# Nanobody side chains at the surface of a colicin D immunity domain

The target is a colicin D immunity protein domain-containing protein from Snodgrassella.

Target sequence: MLKDNEEITISGENLIDALSIIEFFLISFKNITRYYYDNVYPDIDRVGYEKEIARFIDNKHLIQELARLRAILSENFNDELGIDDMDDIERAMEKIKYWEKPGD

Starting nanobody, numbered sequentially along its chain: QVQLVESGGGLVQPGGSLRLSCAASGFTFGIIAMTWVRQAPGKGPEWIAVIYFDIIEPRTDSTKGRFTISRDNAKNTLYLQMTSLKPEDTALYYCAKLPFKDIPGKIHYRGPGTQVTVSS

Here is the predicted structure of the unmutated complex.
């Protein structure tokens, strides 16, 4: 890890923007779960829950907002390439096991 | 070691179509923004579009509606589907890997490119 990347300074405004994205999705998913699991009496509407989750992800552009969060958090990193042709963030992210379509 | 290898170029008549491919290796393809750039003789580089996950950011009006950037993360391959080709589209087309953070105009690596020639 580059010396410059051991500690990253981020503006309070940028940090609030990142937290706002997190808060919106965190609380919204919690509210959807509570409505369909706790408050749909007498029966839990699992089909409605599944449909609402998928609709929420699509209509609120979760992927685009997560990409914006990624941009905010990475903005102040030094992206100089190491001898392995990777910057510090890229090297760290290679450790993540992403979901893959089942098969093979 | 990052490698980018383009293919699918060639000679085509005006109004024709080509599909360019860019085979990528040596990095986690699906988390990195990619782009197609073209450079005609005697001209500066022209960024066509950037693709980041499933988000597409067109970068030039001259190819709008005619060129479509896409990616297949399972095959580590970037594509450029080109239709309604014009002589003005004649250029060296290359794919490029961008930094993890999106820095406008910065390229970490580019391929050697594939020539597209549109001539009647």
């Amino acid at each position: 890890m580059l010396k410059d990347n051991e500690e990253i300074t981020i503006s309070g405004e940028n940090l609030i923007d990142a937290l706002s994205i997190i808060e919106f999705f965190l609380i919204s998913f919690k509210n959807i779960t509570r409505y369909y699991y706790d408050n749909v009496y007498p029966d839990i509407d699992r089909v409605g829950y599944e449909k609402e989750i998928a609709r929420f992800i699509d209509n609120k552009h979760l992927i685009q907002e997560l990409a914006r969060l990624r941009a905010i958090l990475s903005e102040n990193f030094n992206d100089e390439l190491g001898i392995d042709d990777m910057d510090d963030i890229e090297r760290a992210m290679e450790k993540i096991k992403y979901w893959e379509k089942p098969g093979d | 070691q990052v490698q980018l290898v383009e293919s699918g170029g060639g000679l085509v008549q005006p109004g024709g179509s080509l599909r360019l491919s860019c085979a990528a290796s040596g990095f986690t393809f699906g988390i990195i923004a990619m782009t197609w750039v073209r450079q005609a003789p005697g001209k500066g580089p022209e960024w066509i579009a950037v693709i980041y996950f499933d988000i597409i950011e067109p970068r030039t009006d001259s190819t709008k509606g005619r060129f479509t950037i896409s990616r297949d993360n399972a095959k580590n391959t970037l594509y450029l589907q080109m239709t309604s080709l014009k002589p003005e589209d004649t250029a060296l087309y290359y794919c490029a890997k961008l930094p993890f953070k999106d820095i406008p105009g910065k390229i970490h690596y580019r391929g050697p490119g594939t020539q597209v020639t549109v001539s009647s």

All structures and binding effects described here come from computation rather than measurement.

## The CDR3 loop and its surroundings

What happens when the binder takes F27S and Y109N together? F27, in CDR1, only grazes the target's E90 and E94, while Y109, in CDR3, rests against the target's L81 and D85 and hydrogen-bonds to D85.

The mutant is expected to be a weaker binder, so the starting design remains the parent sequence, the one on which further swaps are made. The mutant cannot be placed reliably on the target, leaving its contacts unknown. Trading aromatic rings for small polar groups probably costs packing, though either swap could be responsible.

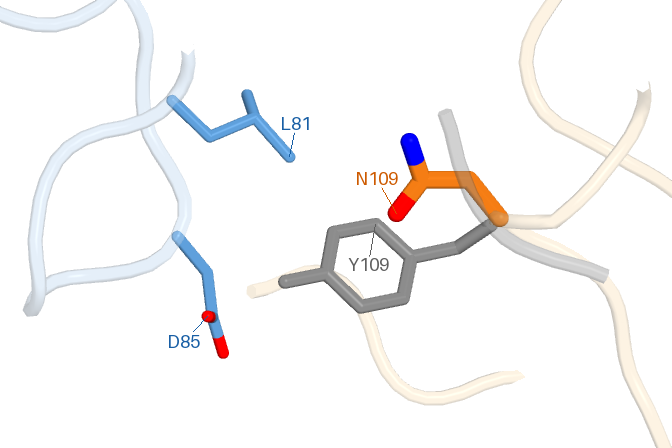
Y109N is overlaid on the parent's pose near target L81 and D85, with the old side chain in gray, the new one in orange and target residues in blue. These views use one predicted model apiece and draw its polar contacts as dashes; the description keeps to bonds found in a majority of the models.

How does the binder respond to F100D? This CDR3 phenylalanine sits against the target's R70, S74, I89 and M93, and its backbone hydrogen-bonds to R70.

The swap is computed to be unfavorable, and no dependable binding arrangement emerges. The target's I89 and M93 offer a greasy surface, which a short, charged aspartate would probably cover poorly while paying to shed its water.

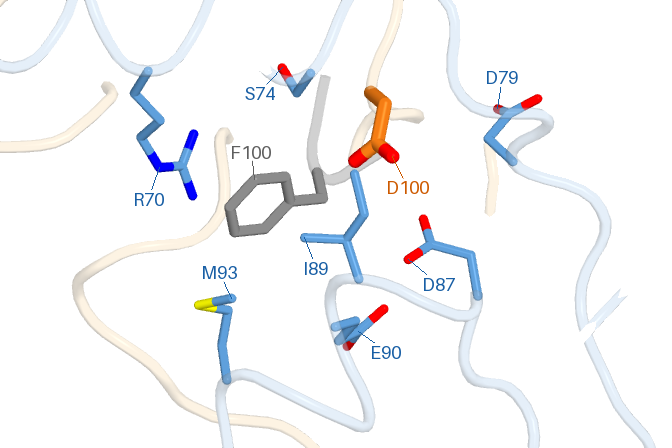
F100D is laid onto the parent's pose among target R70, S74, I89 and M93.

What follows from pairing K101V with I103K in CDR3? The binder's K101 lies along target S74, E75 and D79 and hydrogen-bonds to the backbone of target E75 and F77. Its I103 just brushes target D79.

The pair is computed to be roughly neutral, and the parent sequence is kept. V101 still touches target S74 and E75, while K103 bonds to the backbone of target F77 and forms a salt bridge with target D79. Elsewhere, binder P99 settles against D79 and the backbone of binder F100 bonds to target D87, but binder H108 loses its hydrogen bond to D79. The new lysine may be taking over much of the old one's job.

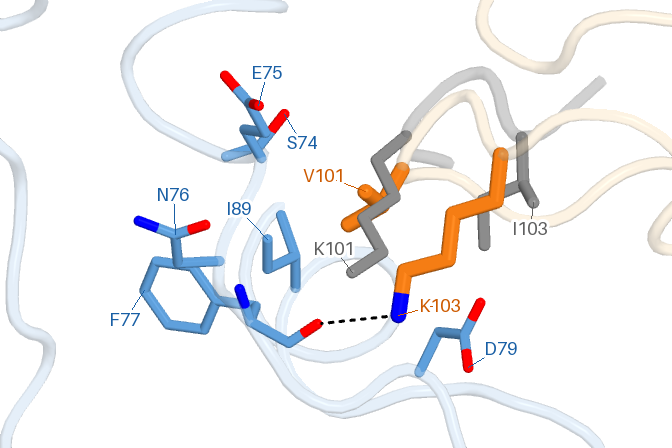
K101V and I103K appear with target S74, E75, F77 and D79.

## Contacts from CDR1 and CDR3

What do I31D and D54F do in combination? In CDR1, I31 leans on the target's M93 and Y98 and makes a backbone hydrogen bond to target R70. D54, in CDR2, has no lasting contact with the target.

A weaker binder is expected, and its position on the target is uncertain. Putting a charge against methionine and tyrosine is a plausible cost, but it cannot be separated from the effect of the new phenylalanine.

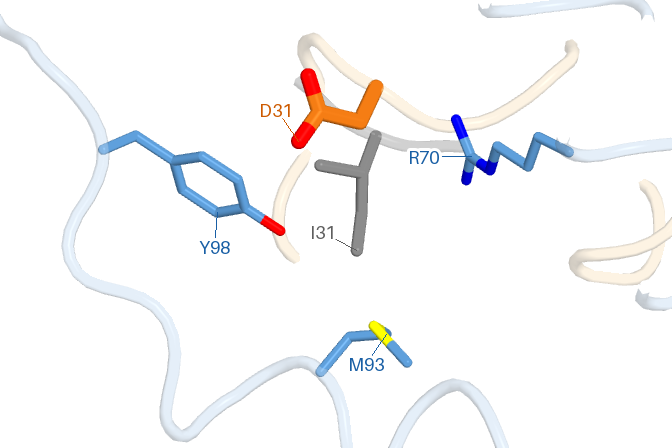
I31D is shown beside target R70, M93 and Y98.

How does I31E fare alongside H108M? The first swap replaces the same isoleucine next to target M93 and Y98. The second replaces a CDR3 histidine that hydrogen-bonds to target D79 and touches target L81.

This combination is computed to be unfavorable, with no trustworthy picture of its contacts. Glutamate reaches farther than aspartate but brings the same charge to a largely nonpolar patch. That would fit both mutants at position 31, although each carries another swap that could explain the loss.

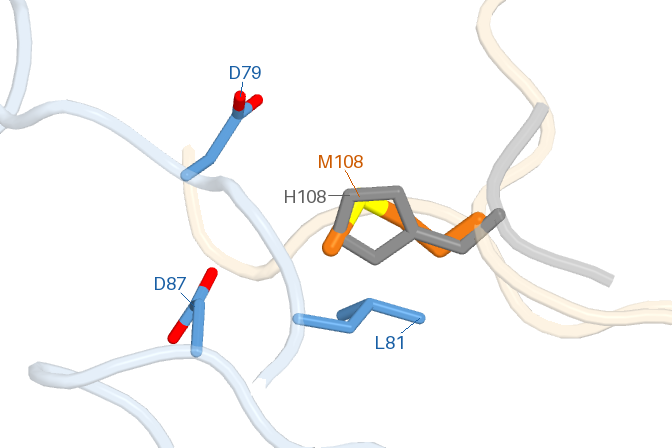
H108M is shown with target D79, L81 and D87.

Where do I103H and H108K leave the binder? In the parent sequence, I103 makes only glancing contact with target D79, whereas H108 bonds to that aspartate and lies against target L81.

The mutant is expected to bind more weakly, and its bound geometry is unresolved. Lysine might seem a natural partner for an acidic loop, but it may lack the shape that lets a flat histidine fit beside L81. The swap at 103 could also contribute.

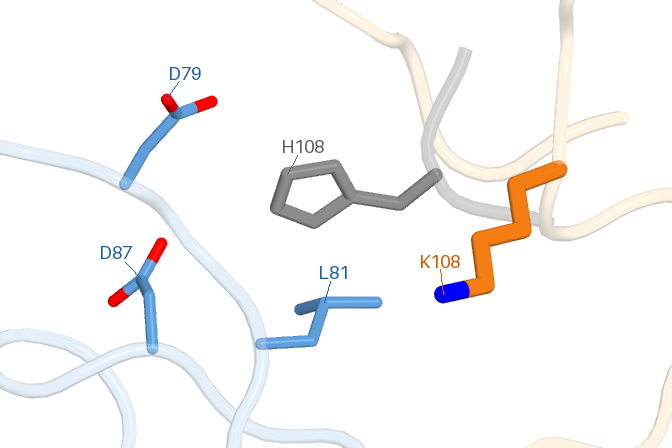
H108K is superimposed on the parent's pose near target D79, L81 and D87.

What is the effect of F100T? It puts a small, uncharged side chain where the binder's ring meets target R70, S74, I89 and M93.

Threonine is computed to be unfavorable here, and the mutant finds no well-defined place on the target. Since a neutral residue also falls short, aspartate's charge is unlikely to be the whole explanation at this position. Both swaps remove a broad hydrophobic surface.

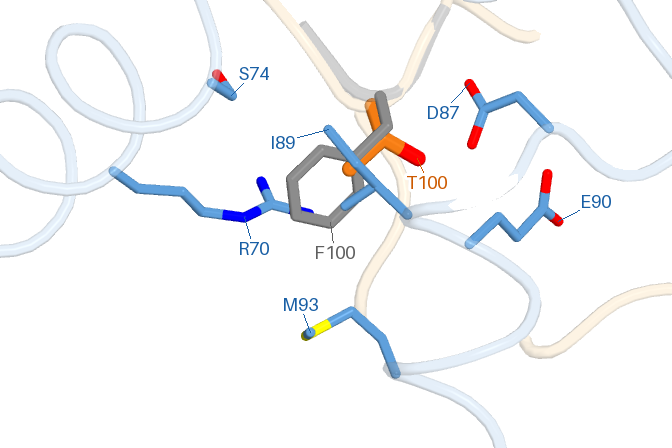
F100T is drawn among target R70, S74, I89, E90 and M93.

What does K101Y do on its own? The binder's lysine runs past target S74, E75 and D79, donating hydrogen bonds to the backbone of target E75 and F77.

The result is expected to be a weaker binder, with contacts that cannot be assigned. Lysine's ammonium group suits the exposed carbonyls at the end of a helix, and a bulky, neutral tyrosine probably cannot serve them as well. Valine was tolerated here, but that mutant also supplied a lysine at 103.

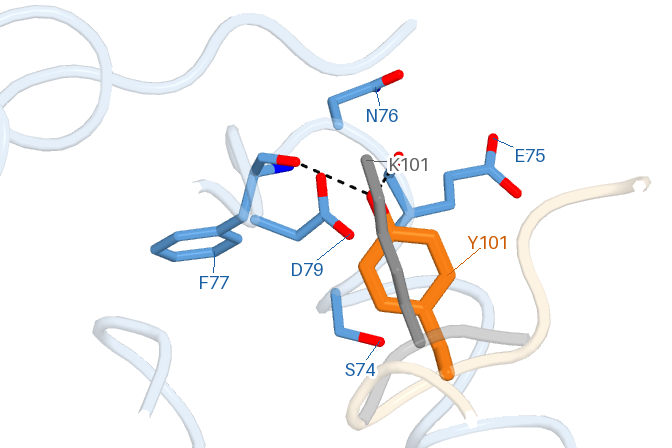
K101Y appears next to target S74, E75, N76, F77 and D79.

How does F100P compare with the parent sequence? The binder's F100 uses its backbone to bond to target R70 and also presses against target R70, S74, I89 and M93.

Proline is computed to be unfavorable and yields no reliable complex. It restricts the backbone and may reshape CDR3, but the simplest reading of aspartate, threonine and proline together is that none replaces the large aromatic ring.

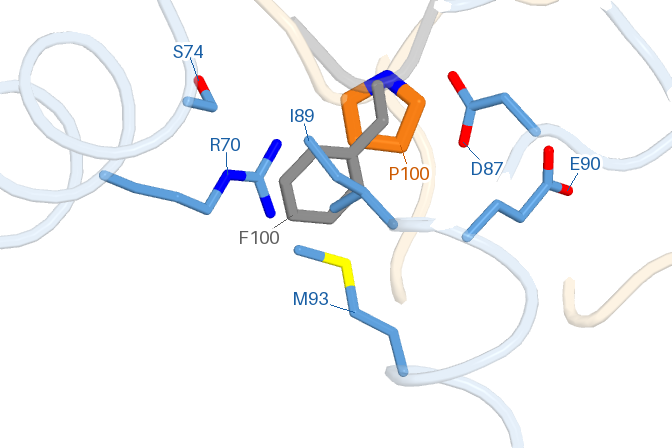
F100P is shown amid target R70, S74, I89 and M93.

What comes of F27V in CDR1? The original phenylalanine only skims the target's E90 and E94.

This mutant is expected to be a weaker binder, and how it would sit on the target is unclear. Such faint contacts do not explain the result. The ring may instead support the shape of CDR1, which would also fit the earlier mutant containing F27S.

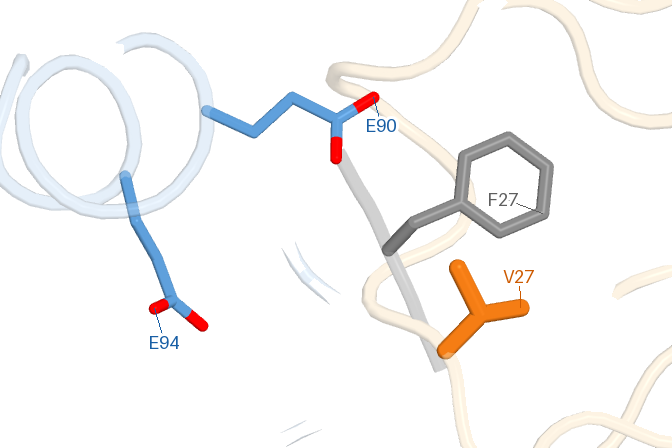
F27V is pictured with target E90 and E94.

## The target loop around D79, L81 and D85

What happens when H108Y exchanges one ring for another? The binder's histidine hydrogen-bonds to target D79 and rests on target L81.

The exchange is computed to be unfavorable, leaving no clear binding mode. Tyrosine may be too long, and methionine and lysine, tried only alongside other swaps, lack histidine's compact ring. Fit probably matters beyond the bond to D79, which the K101V and I103K mutant lost at no net cost.

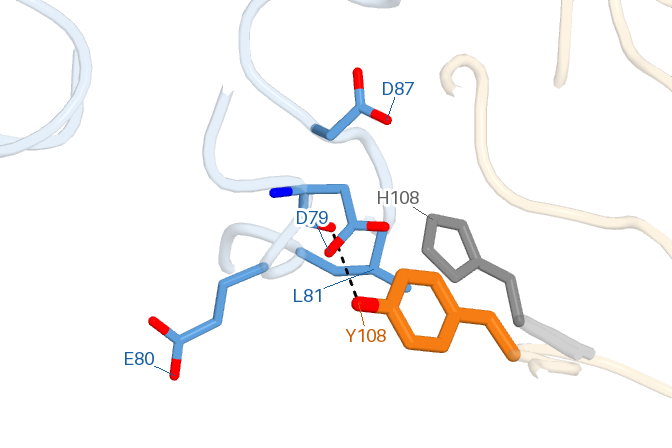
H108Y is shown near target D79, E80, L81 and D87.

How does the binder take Y109D? Its tyrosine covers target L81 and D85 and shares a hydrogen bond with D85.

Weaker binding is expected, and the new contacts cannot be read with confidence. Aspartate would offer little surface to L81 and could repel D85. Asparagine was also part of an unfavorable mutant, consistent with a need for tyrosine's size and reach.

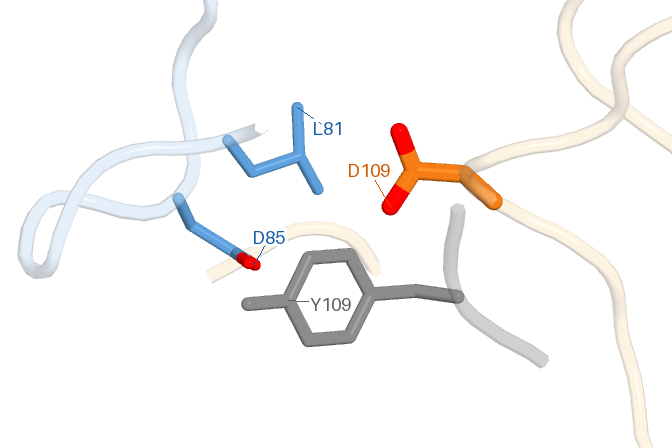
Y109D is drawn beside target L81 and D85.

What results from the CDR3 swaps P99Y and K106Y? The binder's P99 is only just in contact with target D79, while its K106 forms a salt bridge with that residue.

Together they are computed to be unfavorable, with no settled placement on the target. Tyrosine cannot preserve the salt bridge, and replacing proline may loosen or crowd the loop. Either could account for the outcome.

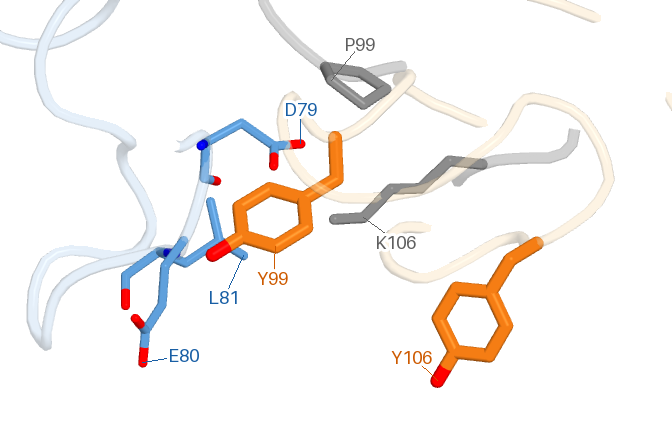
K106Y and P99Y are laid onto the parent's pose by target D79, E80 and L81.

What about P99A combined with H108L? The binder's proline lightly touches target D79, and its histidine bonds to D79 while contacting target L81.

The mutant is expected to be a weaker binder, and its modelled position is too uncertain to interpret. Leucine could in principle suit L81, but it is neither flat nor polar. Every replacement of H108 is consistent with a preference for histidine, though losing the rigid proline may matter here too.

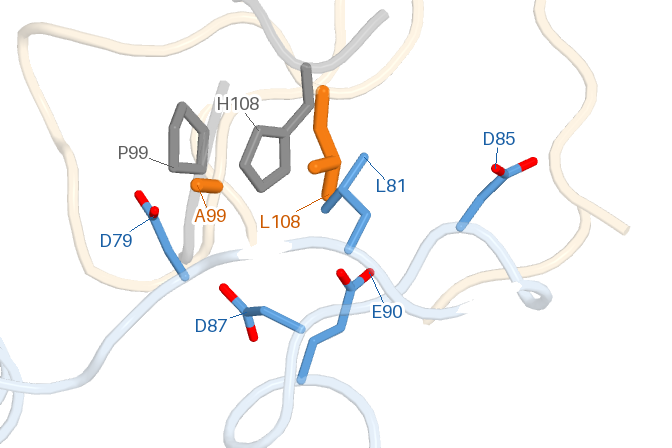
H108L and P99A appear with target D79, L81, D85, D87 and E90.

## CDR2 and the middle of CDR3

What does Y52L change? This CDR2 tyrosine lies against A67 and R70 on a target helix and hydrogen-bonds to R70.

The swap is computed to be strongly favorable, and the mutant becomes the parent sequence. L52 touches target R70 without the hydrogen bond or the contact with A67. In CDR3, P99 now rests on target D79, and F100 gains contact with target E90 and a backbone bond to target D87, while H108 loses its bond to D79. A smaller side chain may let the whole binder seat better. Similar shifts appeared in the neutral mutant, however, so they do not by themselves explain so large a gain.

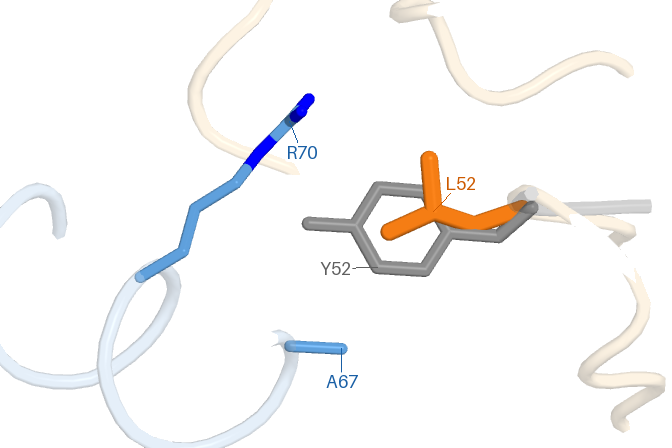
Y52L is shown against target A67 and R70.

With L52 in place, how does D102N fare? This CDR3 aspartate makes only marginal contact with the target's A71.

A stronger binder is expected, and the swap is carried into the parent sequence. N102 has no persistent contact with the target, so no new interaction accounts for the gain. Removing a negative charge may ease repulsion from a surface that includes target E75 and D79.

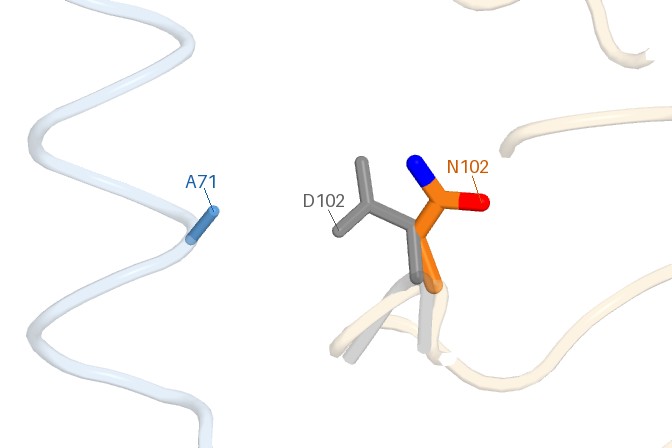
D102N is pictured near target A71.

What happens when N102V and I103T are added? In the current parent sequence, N102 has no steady partner on the target, and I103 merely grazes target E75.

The pair is computed to be favorable, and both swaps are kept. V102 also lacks a steady contact, but T103 hydrogen-bonds to target D79, and binder F53 comes to rest against target R70. Threonine's hydroxyl suits a carboxylate and is a plausible source of the gain, although valine could help by shaping the loop. Neither swap is tested alone.

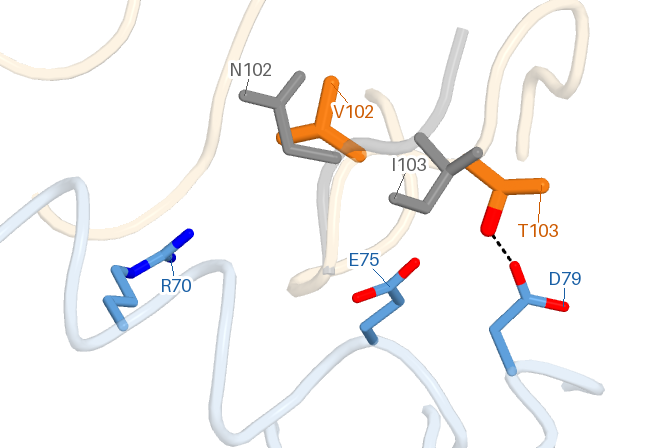
I103T and N102V are shown with target R70, E75 and D79.

## The whole interface

The best design in the series carries Y52L, D102V and I103T relative to the start. It is expected to be a much stronger binder, and its interface is predicted with confidence.

Final sequence: QVQLVESGGGLVQPGGSLRLSCAASGFTFGIIAMTWVRQAPGKGPEWIAVILFDIIEPRTDSTKGRFTISRDNAKNTLYLQMTSLKPEDTALYYCAKLPFKVTPGKIHYRGPGTQVTVSS

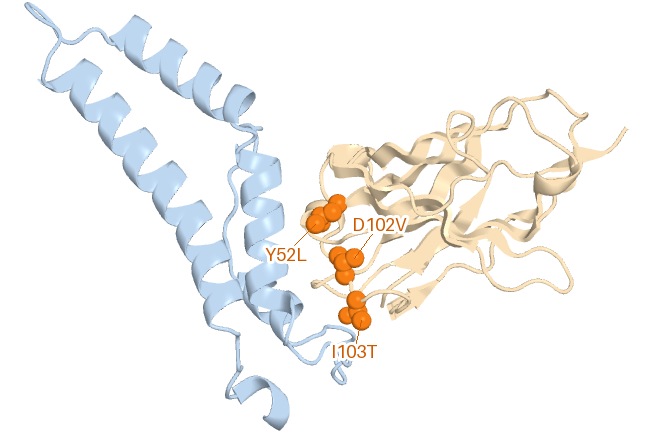
The final complex has the target in pale blue and the binder in pale orange, with side chains that differ from the start as orange spheres.

The predictions favor a binder that combines hydrophobic packing on the target's helices with polar partners for its acidic loop. On the helices, that means a large aromatic residue at binder position 100, covering target R70, S74, I89 and M93, and leucine in preference to tyrosine at 52, beside R70. A nonpolar residue at binder position 31, near target Y98, also appears useful, though the evidence comes from paired swaps. Binder T28 and K97 pair with target E94 and E90 respectively, but their importance is untested.

Along the target's loop, the favored binder has K101 donating to the backbone of target E75 and F77, with T103, K106 and H108 gathered around target D79. Binder H108 and Y109 both cover target L81, and Y109 also bonds to target D85. At binder position 102, an uncharged residue is preferred to aspartate even without a steady contact.

The predictions argue against shrinking the binder's aromatic residues at 27, 100 and 109, replacing H108, or removing a lysine that faces the acidic loop without supplying another nearby. They also discourage acidic side chains at the positions where these were tried, which face either nonpolar patches or an already negative target surface.